The surface this binder covered was made mostly of loops, rich in acidic residues and backed by a few aromatic and aliphatic side chains from neighbouring strands and helices. It belongs to a DUF2513 domain-containing protein from Hyphomicrobiales, and the sequence used may be just one domain of that protein.

Target sequence: MKRDMDLVRKILIAIENSVDDEPGTIDLPHDDYNDVTVFQHVRLMHEGNLIHAVEGRGFDKSAPWYPHSLTWHGHDFLDAVRDDAIWARVRMREKESGYTLPLEGLYQLAIFELNNKLGLIGG

The starting design, a 75-residue minibinder: SERQAEIDRLLAEARDRPDYHSMRYILNRYRKKVRKAKTGGPAARRAADEFYEENATSPVLRRLMLLARADIEAQ

Predicted structure:
């Protein structure tokens, strides 16, 4: 399964917006993505140290994964990519490059775009 | 509300179950579908009913889901 960085960003936003950090209480984007895809991304994000999450038990053929909080690195990444205009430009520049950027590459590009938007490097 | 207090009590009693986190997740997703069904048409109501039938697999989870539905519909 190819990582969907738009879904990753949506999951980070959902975790940050939650008033309750208990596993199972965060409103994940199941309306736009199938359940297996969402849970696999939560697992990968946990393995990649963006979030804290737990593996669920019980009812499914594949194990569900439930996030409960952002890591320090997760917060830093989200702070860089939260803005829709920043994220759109980052994704456009990745597409124009012809490469799939690793997480650190997307982060650095987002920091550049944020600094440019704030006028820190344009003026 | 009285129903939310009962939900909280049942969840506290269920905390040690191995499926506790899955139960909370299913309950919260069901709440979202019930809220959509209040303002949606027959398709939204069918989606909420189908979710209930697919996921209400234990007595405690069924009770939680029914309490949550009644609580939302009363609002």
């Amino acid at each position: 399964m190819k990582r969907d960085m738009d879904l990753v960003r949506k999951i980070l936003i959902a975790i940050e917006n939650s008033v309750d950090d208990e596993p199972g209480t965060i409103d994940l984007p199941h309306d736009d993505y199938n359940d297996v895809t969402v849970f696999q991304h939560v697992r990968l994000m946990h393995e990649g140290n963006l979030i804290h999450a737990v593996e669920g038990r019980g009812f499914d053929k594949s194990a569900p994964w439930y996030p409960h909080s952002l890591t320090w690195h997760g917060h830093d990444f989200l702070d860089a990519v939260r803005d829709d205009a920043i994220w759109a430009r980052v994704r456009m520049r990745e597409k124009e490059s012809g490469y799939t950027l690793p997480l650190e590459g997307l982060y650095q590009l987002a920091i550049f775009e944020l600094n440019n938007k704030l006028g820190l490097i344009g003026g | 509300s009285e129903r939310q207090a009962e939900i909280d009590r049942l969840l506290a009693e269920a905390r040690d179950r191995p499926d506790y986190h899955s139960m909370r997740y299913i309950l919260n997703r069901y709440r979202k579908k019930v809220r959509k069904a209040k303002t949606g048409g027959p398709a939204a109501r069918r989606a909420a009913d189908e979710f209930y039938e697919e996921n209400a697999t234990s007595p405690v989870l069924r009770r939680l889901m029914l309490l949550a539905r009644a609580d939302i519909e009363a609002q």

Nothing was measured at the bench, so the structures and outcomes below are all computed predictions. The binder faced the target mainly with its second helix, and each round was built on the running best, initially the starting design.

Round 1 combined Y to I at position 20 with K to Y at position 32, both in the second helix. Binder Y20 only grazed target E22, while K32 formed salt bridges with target D27 and D31. The predicted outcome for engagement of the target was a loss. No reliable bound arrangement emerged. Removing a positive charge beside those aspartates was a plausible cause, though either replacement could have contributed.

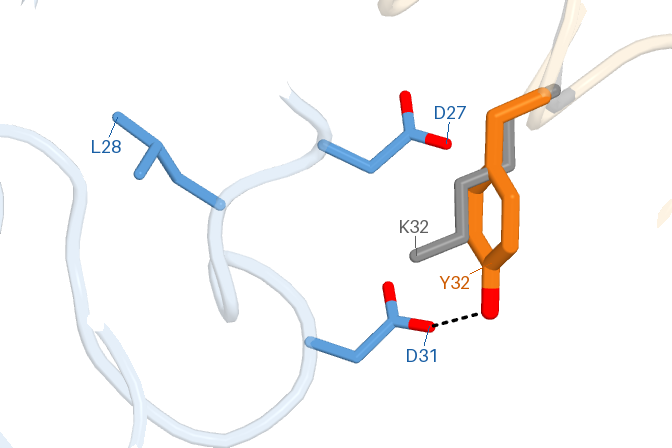
K to Y at position 32 near target D27, L28 and D31, with the old side chain in gray, the new one in orange and target residues in blue. Throughout, dashed lines are the polar contacts of just the one model drawn; the discussion ignores those that don't recur across predictions.

Round 2 tried Y to S at position 25 and K to R at position 32. Binder Y25 lay against target G24, H30, F39 and Y66 and hydrogen-bonded to H30, and K32 had its aspartate partners. Here's what the pair did in the prediction: it lowered affinity. The complex could not be placed with confidence. Arginine kept the charge, so I would suspect the loss of the large ring first, but the two were not separated.

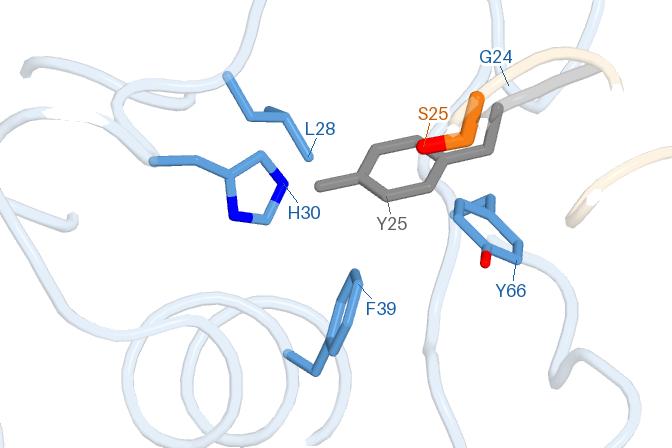
Y to S at position 25, with target G24, L28, H30, F39 and Y66.

Round 3 made K to W at position 32 and K to R at position 36. Both lysines paired with target D31, and K32 also with D27. As modelled, this variant may well have bound less tightly than the running best. Its placement was uncertain. A bulky, neutral tryptophan probably suited the acidic patch poorly, although the arginine may have shared the blame.

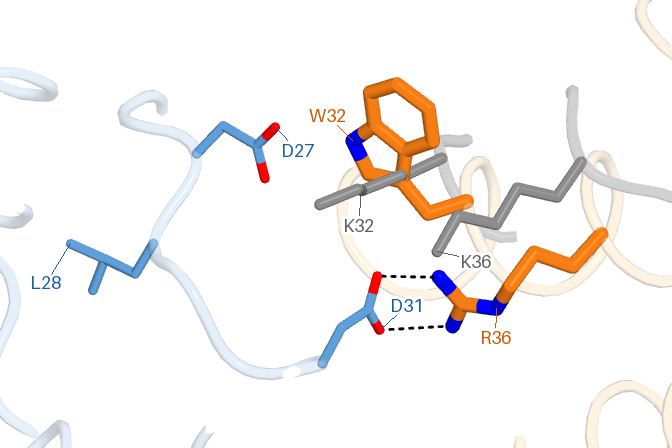
K to W at position 32 and K to R at position 36, beside target D27, L28 and D31.

Round 4 brought S to P at position 22 and N to K at position 28. Binder S22 hydrogen-bonded to target Y66 and the backbone of target R57, and binder N28 to the backbone of target G24. Against the running best, the pair likely lost on predicted binding. There were no trustworthy contacts to inspect. Proline cannot make serine's side-chain hydrogen bonds and can strain a helix, but the lysine's part remained unknown.

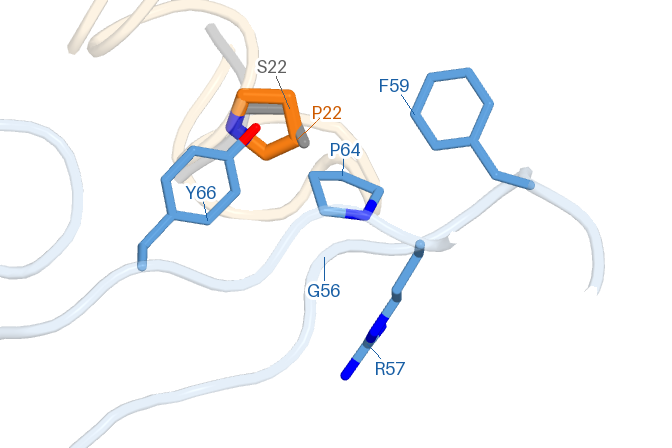
S to P at position 22, with target G56, R57, F59 and Y66.

Round 5 was a single replacement, R to S at position 24, where the binder's arginine formed salt bridges with target D20 and E22. What it did, basically, was reduce predicted binding. The binder found no convincing position on the target, suggesting that this acidic loop needed a long, positively charged partner.

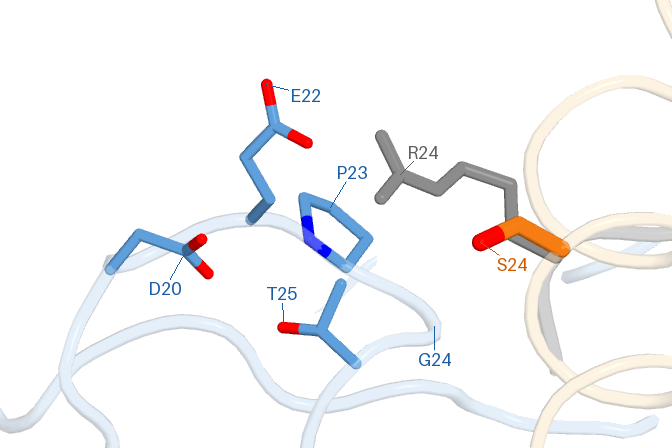
R to S at position 24, near target D20, E22 and P23.

Round 6 tested K to L at position 32, the lysine lying along target D27 and paired with D27 and D31. The computed outcome for target engagement was a loss, again without a dependable complex. Leucine offers hydrocarbon but no charge, so the salt bridges seem to have mattered in the starting design.

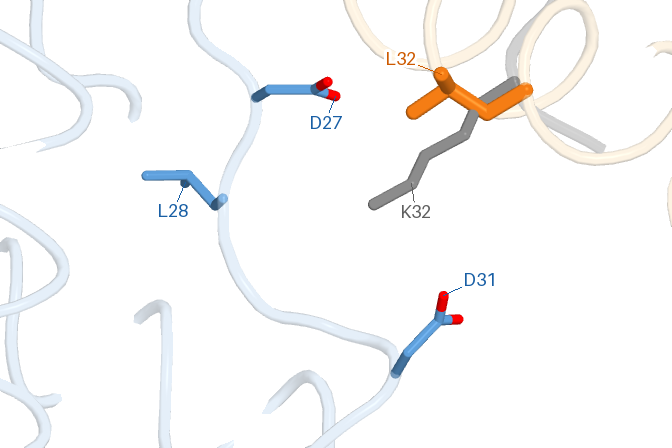
K to L at position 32, beside target D27, L28 and D31.

Round 7 paired R to T at position 24 with N to Q at position 28. The arginine had reached target D20 and E22, and the asparagine the backbone of target G24. The pair lowered predicted affinity and left the binding arrangement unresolved. That fitted a need for charge at binder position 24, without revealing what glutamine did.

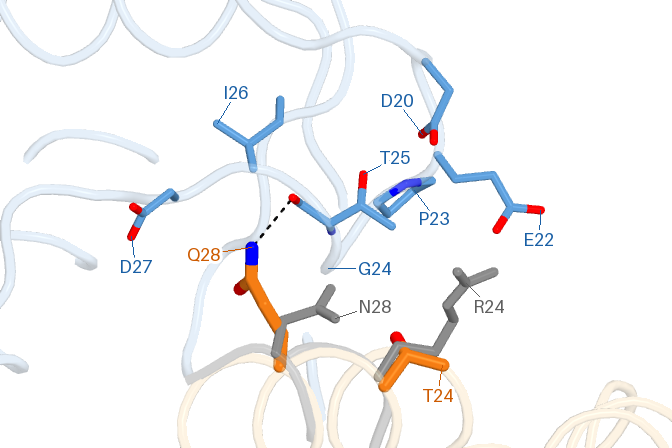
R to T at position 24 and N to Q at position 28, along the target loop from D20 to D27.

Round 8 made H to I at position 21, where the binder's histidine rested on target P23, V54 and Y66. Taken alone, this variant was predicted to bind far more tightly than the running best, and it was carried forward. Isoleucine sat against P23 and Y66 and no longer reached V54. The salt bridge from binder R15 to target E22 disappeared, as did the hydrogen bonds from binder Y25 and N28 to the backbone of target G24. The gain therefore seemed to come from fit, with a nonpolar side chain suiting the proline and tyrosine rings better than polar histidine.

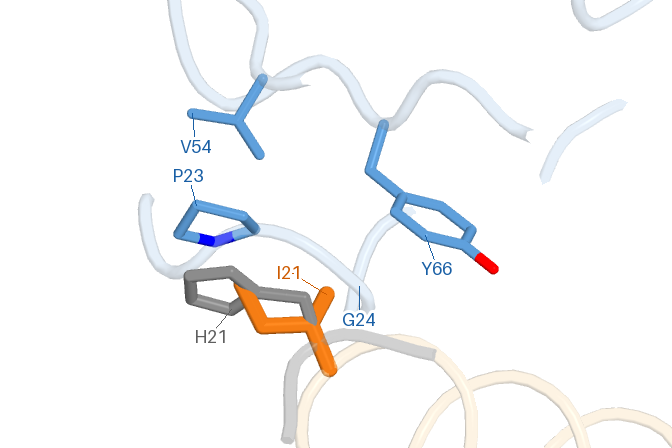
H to I at position 21, with target P23, G24, V54 and Y66.

Round 9 combined R to K at position 24 with N to R at position 28. By now binder R24 paired with target E22, and N28 hardly reached target G24. Against the running best, the pair likely won on predicted binding, and both were kept. Binder K24 preserved the salt bridge. Binder R28 lay along target T25, hydrogen-bonded to its backbone and formed a salt bridge with target D27, while binder Y25 gained a hydrogen bond to the backbone of target L28. Arginine's reach and charge were the likelier explanation, though neither replacement was tested alone.

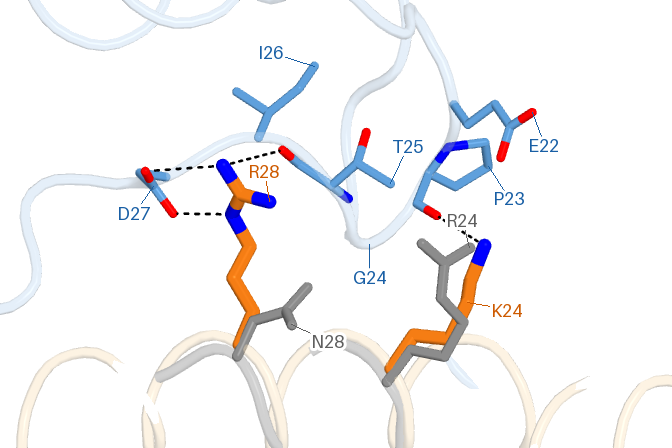
R to K at position 24 and N to R at position 28, with target E22, T25 and D27.

Round 10 tried I to L at position 21 and K to S at position 32. The isoleucine touched target P23 and Y66, and the lysine now only brushed target D27. What the pair did, basically, was cut predicted binding sharply. Leucine touched the same residues as isoleucine, serine made no lasting contact, and binder S22 stopped leaning on target Y66. These modest shifts did not explain so large a drop, which could reflect leucine's different branching, the missing charge, or both.

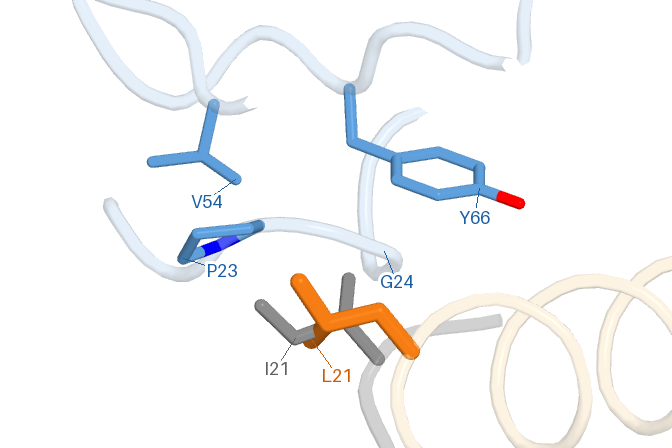
I to L at position 21, with target P23, G24, V54 and Y66.

Round 11 made Y to F at position 25 and R to K at position 29. Binder Y25 nestled among target G24, L28, H30, F39 and Y66, hydrogen-bonding to H30 and the L28 backbone. Binder R29 lay on target H30 and paired with D35. The predicted outcome for engagement was a large loss, with no credible bound arrangement. Both replacements look conservative, but each removed hydrogen-bonding capacity around target H30.

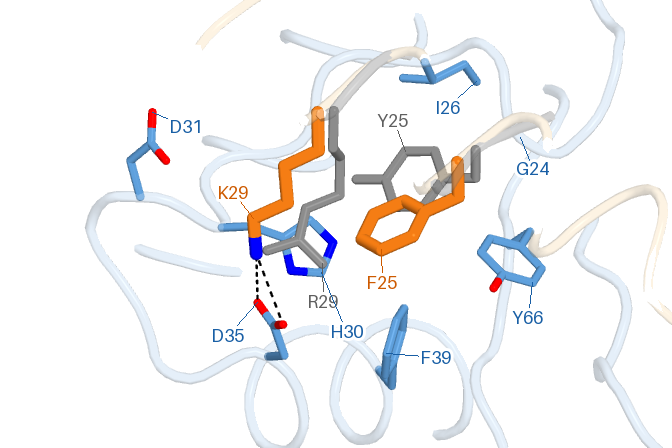
Y to F at position 25 and R to K at position 29, near target H30, D35, F39 and Y66.

Round 12 took Y to F at position 25 by itself, removing just the hydroxyl from the tyrosine bonded to target H30 and L28. Here's what that did: it lowered predicted affinity greatly. Phenylalanine still touched target H30, F39 and Y66, but the hydrogen bonds and the contacts with G24 and L28 were gone, along with the salt bridge from binder K36 to target D31. Together with the earlier serine variant, this suggested the site needed a hydroxyl held at the end of a ring.

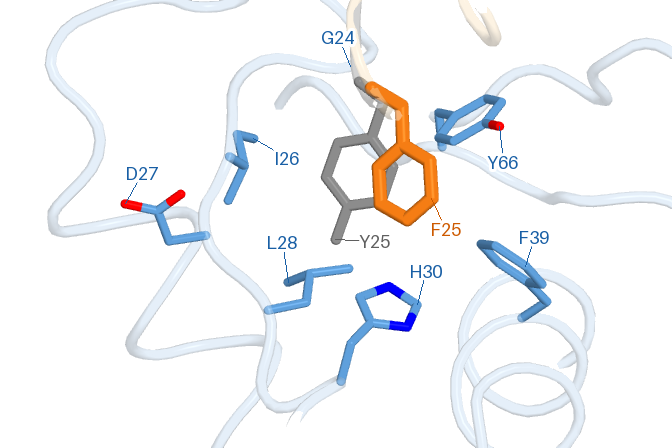
Y to F at position 25, with target G24, L28, H30, F39 and Y66.

Round 13 combined S to D at position 22 with T to V at position 57, in a binder loop. The serine touched and hydrogen-bonded to target Y66, while the threonine had no regular partner. As modelled, this variant may well have bound more tightly than the running best, and both replacements were retained. Binder D22 kept the Y66 bond, hydrogen-bonded to the backbone of target R57 and G58, and fitted against target G56, R57 and F59. Binder V57 and D19 also met target F59. A short carboxylate suits the backbone NH groups of a glycine-rich loop, and valine suits a phenyl ring, so either could have helped.

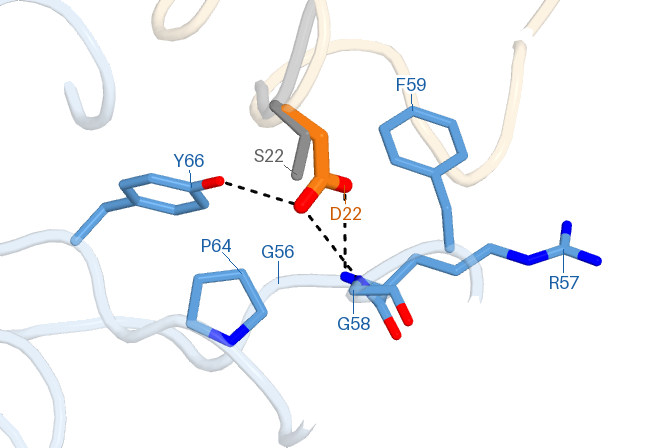
S to D at position 22, with target G56, R57, G58, F59 and Y66.

Round 14 was E to D at position 54, in the binder's third helix, where the glutamate just skimmed target K61. Against the running best, it likely tied on predicted binding, and it was not kept. The shorter aspartate made no steady contact, so the original touch probably contributed little.

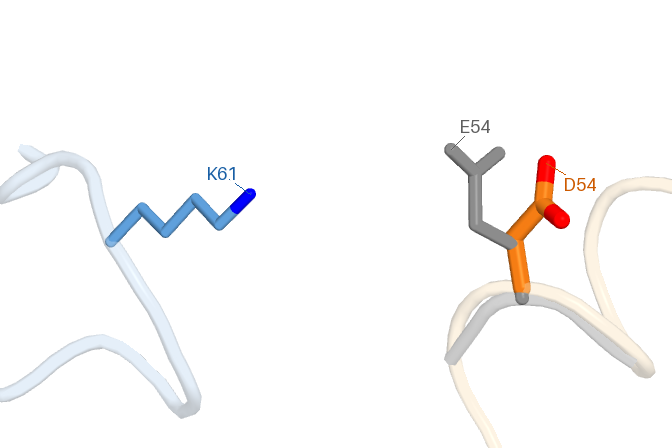
E to D at position 54, near target K61.

Round 15 made D to E at position 22 and R to N at position 28. The aspartate held target Y66 and the loop from G56 to F59, and the arginine held target T25 and D27. What the pair did, basically, was reduce predicted binding by a wide margin. Glutamate only grazed Y66, and asparagine returned to the target G24 backbone. Binder P18 and D19 lost target R57 and F59 respectively, and binder Y25 lost its bond to target L28. Binder K32 regained salt bridges to target D27 and D31, apparently without compensating. Glutamate was probably too long for the loop, but the arginine's removal may have cost as much.

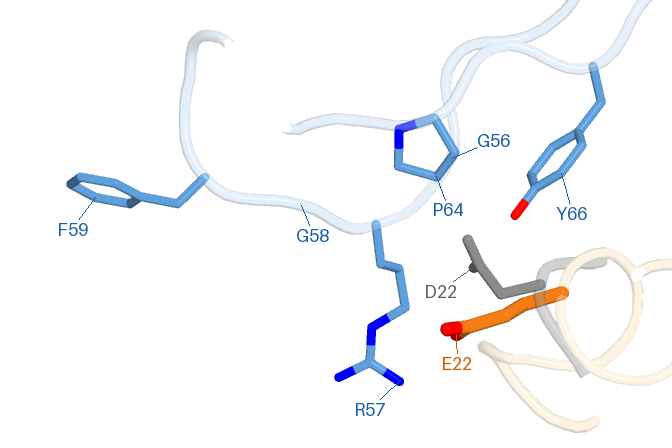
D to E at position 22, with target G56, R57, G58, F59 and Y66.

Round 16 tried R to A at position 15, in the first helix, and R to W at position 28. Binder R15 had no persistent contact, whereas R28 bonded to the target T25 backbone and paired with D27. The computed outcome for engagement was a large loss. Alanine made no contact either, and tryptophan covered T25 and D27 without the polar bonds. Binder K32 paired with D27 again, but binder Y25 lost its hold on target L28. Losing R28 was the likelier cause, although an indirect role for R15 could not be excluded.

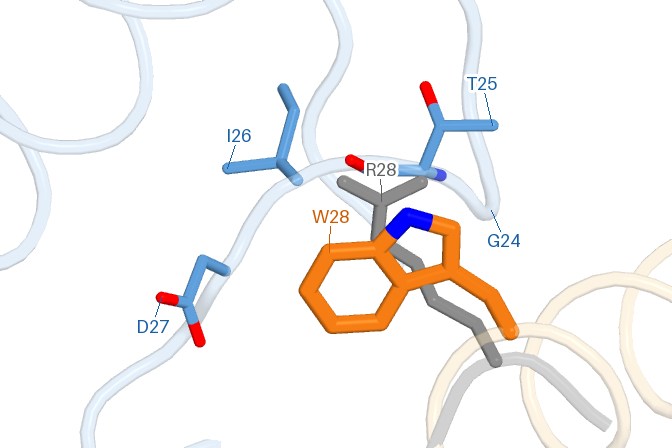
R to W at position 28, with target G24, T25, I26 and D27.

The best design overall came from round 13. It carried I21, D22, K24, R28 and V57, had a confidently modelled interface, and was predicted to bind far better than the start.

Final sequence: SERQAEIDRLLAEARDRPDYIDMKYILRRYRKKVRKAKTGGPAARRAADEFYEENAVSPVLRRLMLLARADIEAQ

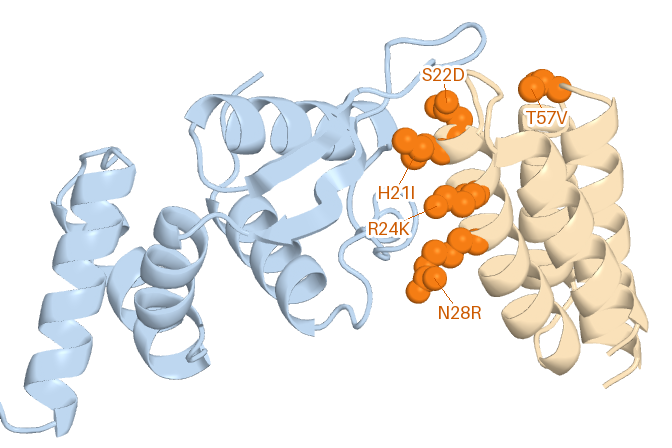
The whole final complex, with the target in pale blue, the binder in pale orange and the side chains that differ from the start as orange spheres.

For this target, the predictions favored a binder helix with isoleucine at position 21 against target P23 and Y66, and tyrosine at position 25 reaching target L28, H30 and F39. Those had the clearest support from single replacements, along with a long positive side chain at position 24 facing target E22. Paired replacements supported aspartate at binder position 22 for the glycine-rich loop, arginine at 28 for target T25 and D27, and valine at 57 against target F59. Binder R29 and K36 supplied further positive charge for target D35 and D31, and lysine at 32 looked worth keeping even though its contacts faded.

The predictions argued against short or uncharged side chains opposite the acidic loop, and against treating similar residues as interchangeable. Dropping the hydroxyl of binder Y25 was very costly by itself, and leucine at 21 and glutamate at 22 each appeared only in variants with much weaker predicted binding.